# A nanobody against a MarR family regulator, mutant by mutant

A tryptophan on one of the target's helices was the landmark of this site, with isoleucines nearby and a more polar stretch of asparagines and glutamines beyond. The target was a MarR family winged helix-turn-helix transcriptional regulator from Lactobacillaceae, and the binder was a nanobody. Nothing here was measured: the structures were computed, and the effect of each replacement was inferred from the predicted complex.

Target sequence: MDEILLSLNDVSKKHQLRILHNTKANGLTIAEWNLLNQIINGNNTQDKISMQTGLDISTLSRQLKRLVEKSMIIKKAIGHDKRQLVYTATNKGQQSFENIELLNKDLDGKIFNQWSDEEKQVIQKLILRLNNSLSQI

Starting nanobody: QVQLVESGGGLVQAGGTLKLSCAASGSLSLFKVMAWYRQAPGKQRELVASITSSDSTDYADSVKGRFTISKDNAENTLYLRMNSLKPEDTAVYYCKALHQYGQFPKDYWGQGTQVTVSS

Backbone model:
Amino acid sequence: MDEILLSLNDVSKKHQLRILHNTKANGLTIAEWNLLNQIINGNNTQDKISMQTGLDISTLSRQLKRLVEKSMIIKKAIGHDKRQLVYTATNKGQQSFENIELLNKDLDGKIFNQWSDEEKQVIQKLILRLNNSLSQI
Amino acid sequence: QVQLVESGGGLVQAGGTLKLSCAASGSLSLFKVMAWYRQAPGKQRELVASITSSDSTDYADSVKGRFTISKDNAENTLYLRMNSLKPEDTAVYYCKALHQYGQFPKDYWGQGTQVTVSS
């Protein structure tokens, strides 16, 4: 296996562990954090979130249940016959989301502190080219 | 680095037709989902239509049967064809693209194009 691909895998694992640490420090998985982001930004039903994210309904139902159990969101029945569920972030959910955002912004700053804008542009271009090569198989 | 630029908005009479375009600076194959949103003055931004990478489409109830979302992978362009336009369709229309970086979604937004439907 080419050393570039081995190194990419190792870097990806290290980054994911840092993000996981920040989300766990606030009581969330990465998937739950991303779902909470959708709700905070106004995508407040399963159908809206599914349209926005491409996640299937069964996956969304499980993750929404976990967020309710963690008191990060609440659900409310609405509509003519009260069959439509709407989700809203709690104060705890809003604060957890904002704290994770700050921690991840700080992490990004630490990772790229010694990098020029030009270096970041070059690596982004090369990673895109690698991704396109993979996609053509 | 992804840039989305909308065009094709304008003034049209009720019952008319418009076709919006959203040109992407990169391949549309990068995006898990592309969508059109709209925002009327004093209202929240709302989802209008979406299309997945496998060409599955979905529409808001208020536009079903009147609007058609499509994409052209060769031209890296997302479209919204709007038929039977109503004054209630008056809004700024935004293009959105979702790129999935592993377990990290990233939303990209265009600057918007104005659609005005006169009665």

Numbering runs sequentially along each chain, with no antibody scheme applied.

In the starting model, the nanobody's CDR3 lay against the target's helices, with F104 on target I19, I30 and W33. Framework residues and the other loops met the target's M51 to G54 segment. Each mutant was built on the current lead, initially this starting design, and compared with it.

## 1. S50L and K96Q

The nanobody's S50, in CDR2, only grazed target M51, while K96, in CDR3, hydrogen-bonded to target Q52, including its backbone. Predicted binding after S50L and K96Q was weaker, and both were dropped.

The mutant could not be placed on the target with confidence, so there were no new contacts to read. Either the shorter, uncharged glutamine or the bulkier leucine could have been responsible.

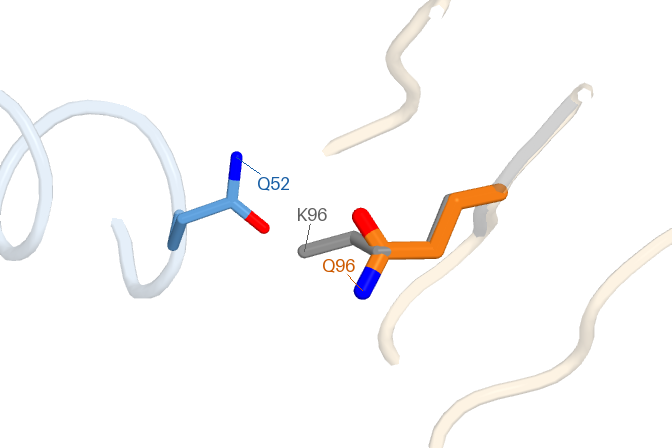
K96Q near target Q52, with the mutant laid onto the earlier design's pose; the old side chain is gray, the new one orange and the target's residues blue. Only one of the repeated predictions is pictured each time, with dashes for its possible hydrogen bonds; the text goes by what most predictions agree on, which may be fewer bonds.

## 2. Y59W

Y59, in CDR2, sat at the edge of the interface and brushed target M51. For predicted binding to the target, Y59W was very harmful, and the tyrosine stayed.

No reliable pose emerged. So slight a contact does not explain so large a loss, although the bigger indole ring may have disturbed the nanobody's own packing.

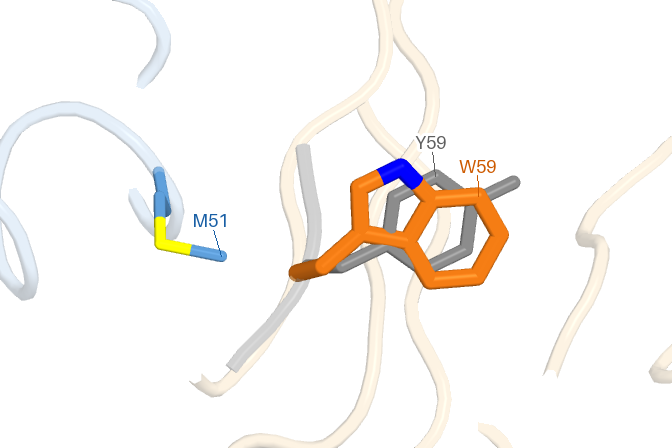
Y59W near target M51, with the mutant laid onto the earlier design's pose.

## 3. F104Y and P105M

In CDR3, F104 rested on target I19, I30 and W33, and P105 on target N34. Together, F104Y and P105M gave a better predicted binder, which became the current lead.

Y104 kept the same hydrophobic partners. M105 still lay against target N34, but also hydrogen-bonded to it through the backbone and reached target T53 and L55. Unlike proline, methionine has a backbone NH to donate and a long, flexible side chain, so it may have fitted this surface more fully. The pair was not separated, however.

Elsewhere, the nanobody's V33 settled against target Q52, its Y37 bonded to target N43, and its Y101 to target H15. Its K96 lost the bond to the backbone of target Q52.

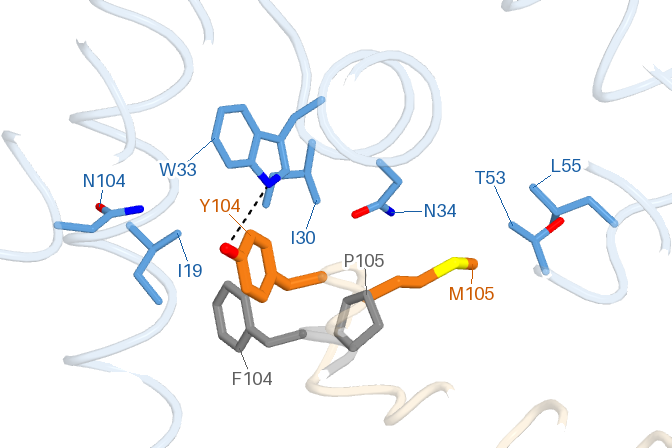
F104Y and P105M among target I19, I30, W33, N34, T53 and L55.

## 4. K106Y

K106, the next residue along CDR3, had no lasting contact with the target. When K106Y was modeled, the complex was stabilized, and the tyrosine was carried forward.

The new ring packed against target W33. A lysine is flexible and keeps its charged tip in water, whereas a tyrosine offers a broad, flat face to a tryptophan. That added packing was the likely source of the gain.

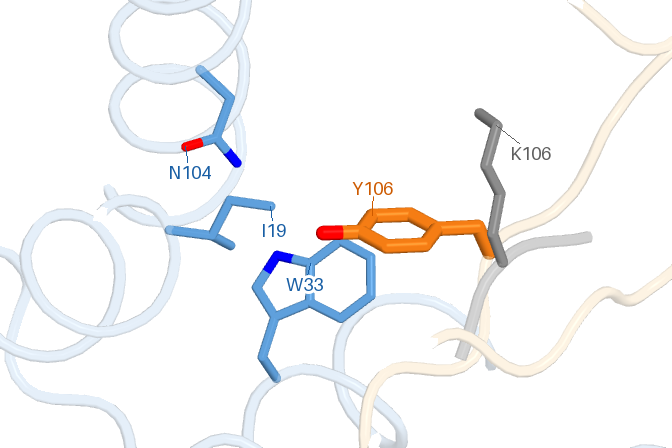
K106Y beside target I19, W33 and N104.

## 5. S50Q and Y106N

In the current lead, the nanobody's S50 lightly touched target Q52 and its Y106 lay on target W33. With S50Q and Y106N introduced, the predicted affinity fell sharply, and neither was kept.

The model found no convincing placement. A small polar amide would be a poor substitute for a ring against tryptophan, but the longer side chain at position 50 could also have contributed.

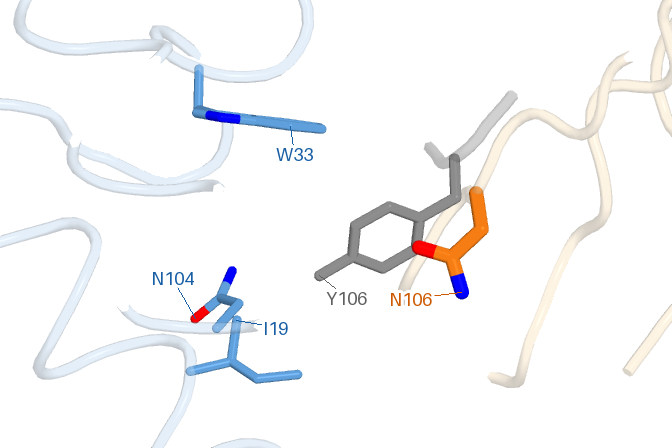
Y106N near target I19, W33 and N104, with the mutant laid onto the earlier design's pose.

## 6. T57S

T57, in CDR2, made no consistent contact with the target. Computed binding after T57S was about the same, and the lead kept its threonine.

The serine did not engage the target either. Removing a methyl group outside the interface probably left little for the target to sense.

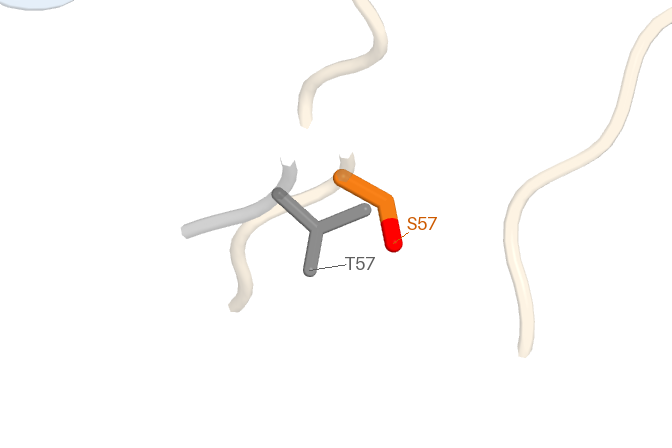
T57S, with no target residue close enough to be drawn.

## 7. Y104L

By this stage the nanobody's Y104, besides packing on target I19, I30 and W33, hydrogen-bonded to target T23 and to the backbone of I19 and L20. Y104L was harmful to predicted binding and was discarded.

Leucine reached the same hydrophobic residues but made none of the hydrogen bonds, and the nanobody's Y106 came away from target W33. Its shape may have suited the patch less well than the ring did, though this mutant alone could not show which loss mattered.

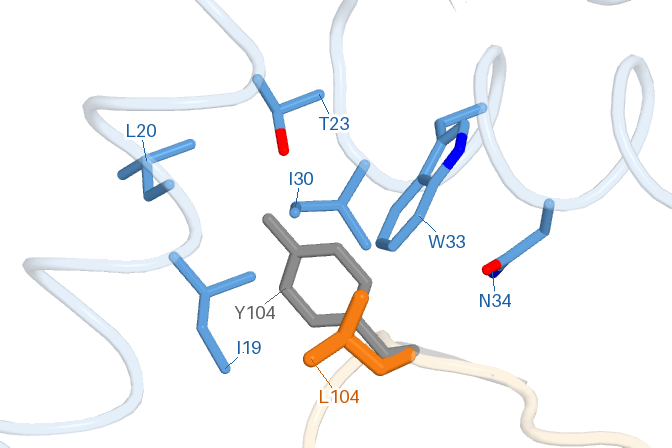
Y104L among target I19, L20, T23, I30, W33 and N34.

## 8. Y104I

Y104I replaced the same tyrosine, with its hydrophobic packing and its bonds to the target's I19 to T23 stretch. The prediction was essentially no change in binding, and Y104 remained.

Isoleucine packed on target I19, I30 and W33 and also on Q16. It too gave up the hydrogen bonds and the contact between nanobody Y106 and target W33, and the nanobody's Q103 no longer lay on target I30. The losses shared with leucine therefore could not by themselves explain that mutant's result. Isoleucine branches closer to the backbone, and its different shape, with the reach to target Q16, may have compensated.

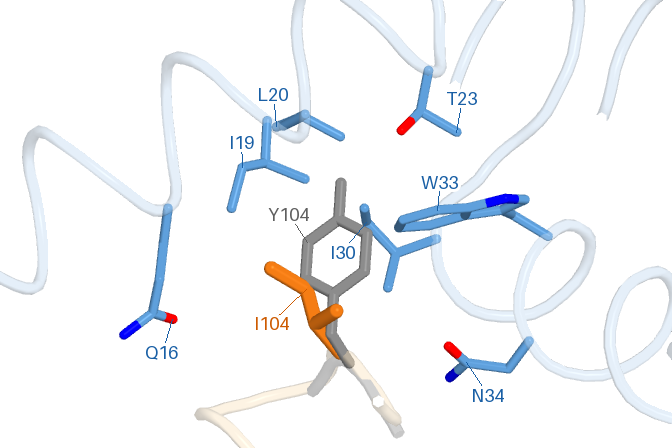
Y104I among target Q16, I19, L20, T23, I30, W33 and N34.

## 9. Y104W and Y106Q

Both of these CDR3 tyrosines touched target W33, and Y104 also covered target I19 and I30. When Y104W and Y106Q were modeled together, the complex was greatly destabilized, so the lead stood.

The pose was too uncertain to interpret. Tryptophan may have been too large for position 104. Equally, this mutant resembled the fifth in trading the ring at 106 for an amide, although neither tested that trade alone.

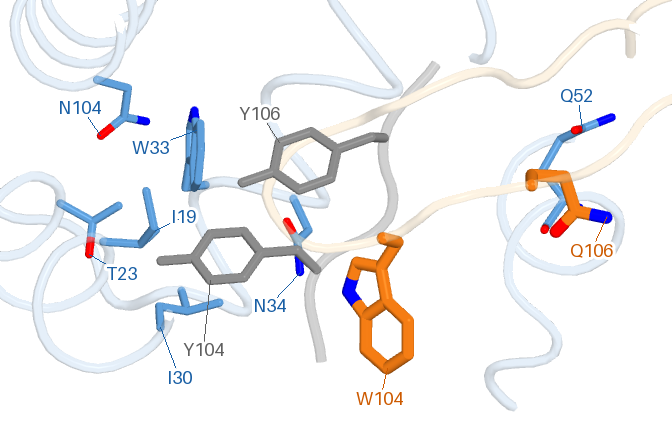
Y104W and Y106Q with target I19, T23, I30, W33, N34, Q52 and N104.

## 10. M105F

The nanobody's M105 made a backbone hydrogen bond to target N34 and lay across N34, T53 and L55. With M105F introduced, the predicted affinity held roughly steady, and methionine was retained.

Phenylalanine preserved those contacts and added a backbone bond to target N37, while the nanobody's K32 lost its bond to the backbone of target T53. The position seemed to accept either large hydrophobic side chain, with the small gain and loss perhaps cancelling.

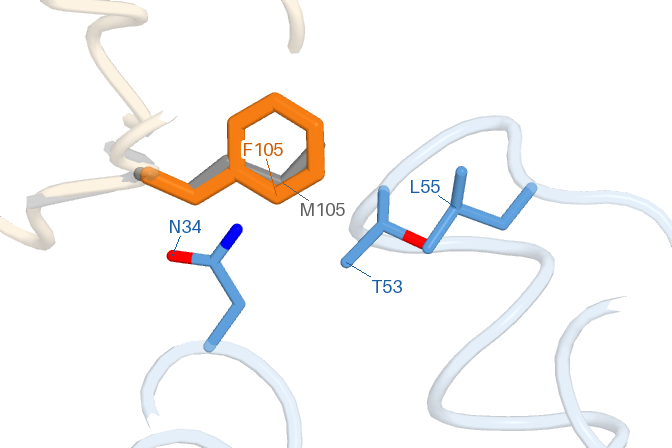
M105F against target N34, T53 and L55.

## 11. K96L, G102T and Q103I

In CDR3, K96 hydrogen-bonded to target Q52, G102 skimmed target Q16, and Q103 packed on target I30 while bonding to N34 through its backbone. Predicted binding after K96L, G102T and Q103I was far weaker, and all were dropped.

There was no trustworthy pose and no way to apportion the loss. Glycine allows backbone angles that threonine resists, so adjacent β-branched residues may have distorted the loop. Leucine may also have been ill suited to the polar surroundings of position 96.

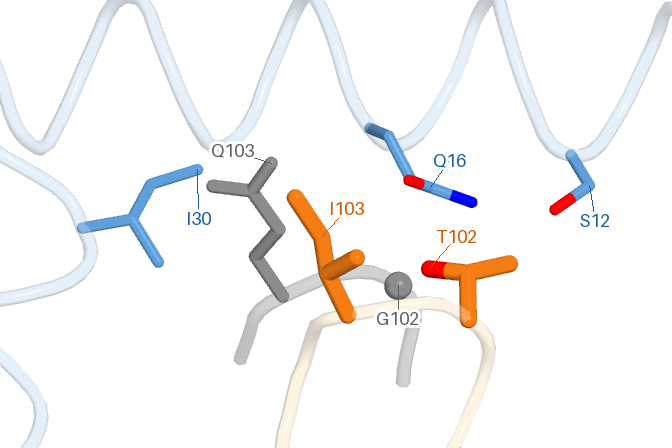
Q103I and G102T near target S12, Q16 and I30, with the mutant laid onto the earlier design's pose.

## 12. S56T and L98H

S56, in CDR2, stayed clear of the target, and L98, in CDR3, made only glancing contact with target Q38 and Q52. For modeled binding, the combination of S56T and L98H was harmful, and it was set aside.

T56 remained out of contact. H98 grazed the same glutamines and also target T53, without forming a hydrogen bond. These marginal contacts did not explain the result.

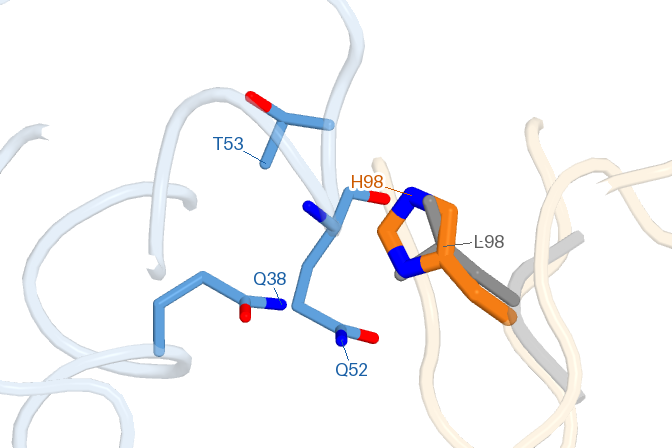
L98H near target Q38, Q52 and T53.

## 13. Y104F

Y104F removed only the hydroxyl from the nanobody's Y104, which bonded to target T23 and the backbone of I19 and L20. The result was no appreciable change in predicted binding, and the lead kept its tyrosine.

Phenylalanine packed on target I19, L20, T23, I30 and W33 without any hydrogen bond. Along with the isoleucine mutant, this suggested that hydrophobic fit mattered more here than the hydroxyl. It also pointed toward P105M as the main contributor in the third mutant, although the background sequence had since changed.

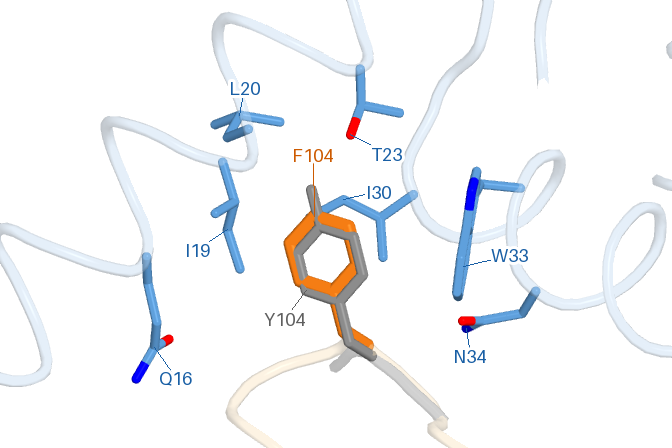
Y104F among target Q16, I19, L20, T23, I30, W33 and N34.

## 14. V33T

The nanobody's V33, in CDR1, rested against target Q52. When V33T was modeled, the complex was stabilized, and this mutant became the current lead.

Threonine has nearly the shape of valine, with a hydroxyl in place of one methyl group. It kept the packing and added a hydrogen bond to the backbone of target Q52. The gain probably came from satisfying that polar group without demanding more room.

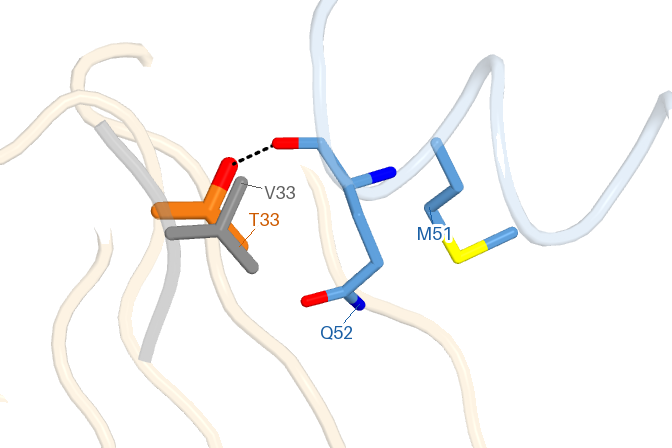
V33T beside target M51 and Q52.

## 15. K96N

The nanobody's K96 still hydrogen-bonded to target Q52. With K96N introduced, the predicted affinity rose, and the asparagine was carried forward.

N96 itself had no persistent contact with the target, but other nanobody residues gained some. R45 bonded to the backbone of target N41, L47 packed on target Q52, and Y106 reached target I19. Removing a long, charged side chain may have let the surfaces settle closer. Glutamine and leucine had also removed the charge, but they are larger than asparagine and came with other replacements, so their results were not directly comparable.

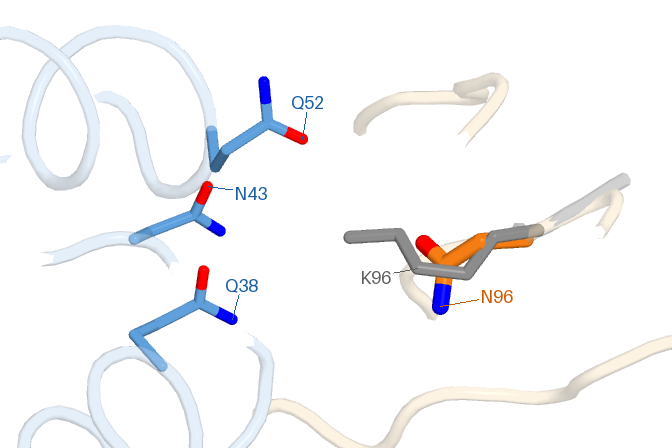
K96N near target Q38, N43 and Q52.

## 16. D58G, H99F and Q103E

D58, in CDR2, packed on target M51. In CDR3, H99 had no regular target contact, and Q103 lay on target I30 with a backbone bond to N34. Predicted binding after D58G, H99F and Q103E was stronger, and all were kept.

G58 only just reached target M51, which the nanobody's S50 now packed against. F99 stayed off the target, and E103 made the same contacts as the glutamine. Taking a carboxylate away from the methionine may have helped, but the contacts gave no clear explanation and no single replacement could be credited.

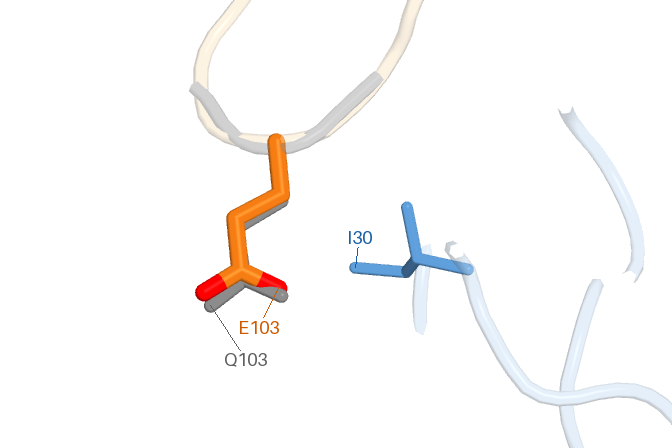
Q103E beside target I30.

## The final design

The last mutant was the best overall. It carried V33T, D58G, K96N, H99F, Q103E, F104Y, P105M and K106Y, and was predicted to bind far better than the starting nanobody, with a confidently modeled interface.

Final nanobody: QVQLVESGGGLVQAGGTLKLSCAASGSLSLFKTMAWYRQAPGKQRELVASITSSDSTGYADSVKGRFTISKDNAENTLYLRMNSLKPEDTAVYYCNALFQYGEYMYDYWGQGTQVTVSS

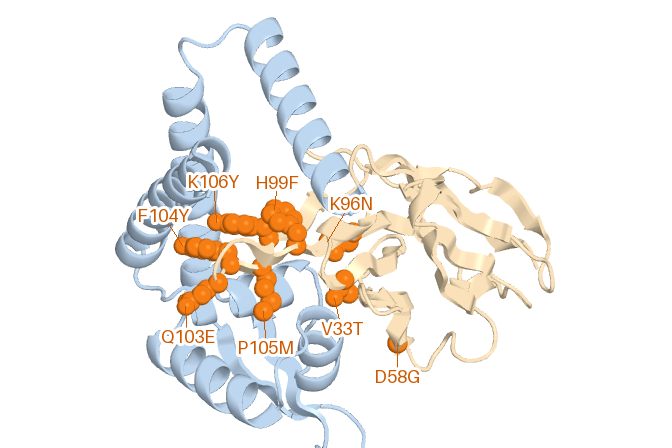
The whole final complex, with the target pale blue, the nanobody pale orange and the side chains that differ from the start as orange spheres.

## What this target wants from a binder

The predictions favored hydrophobic cover for target I19, I30 and W33. At nanobody position 104, tyrosine, phenylalanine and isoleucine served about equally, while leucine did worse. An aromatic ring at 106 extended that cover. Position 105 suited methionine or phenylalanine, lying across target T53 and L55 with its backbone bonded to N34. Nanobody Y101 flanked the patch at target H15, though it was never varied.

Around target Q52, the predictions favored small polar side chains: threonine at 33 to bond to the target's backbone, and asparagine at 96, apparently to leave room. Serine at 50 and the framework's Y37, R45 and L47 completed this face against target N41, N43, M51 and Q52.

The clearest replacements to avoid were Y59W and Y104L. Larger residues at 50, amides at 106, tryptophan at 104, histidine at 98 and β-branched residues at 102 and 103 also appeared in weaker predicted binders, but only alongside other replacements, so the case against each remained uncertain.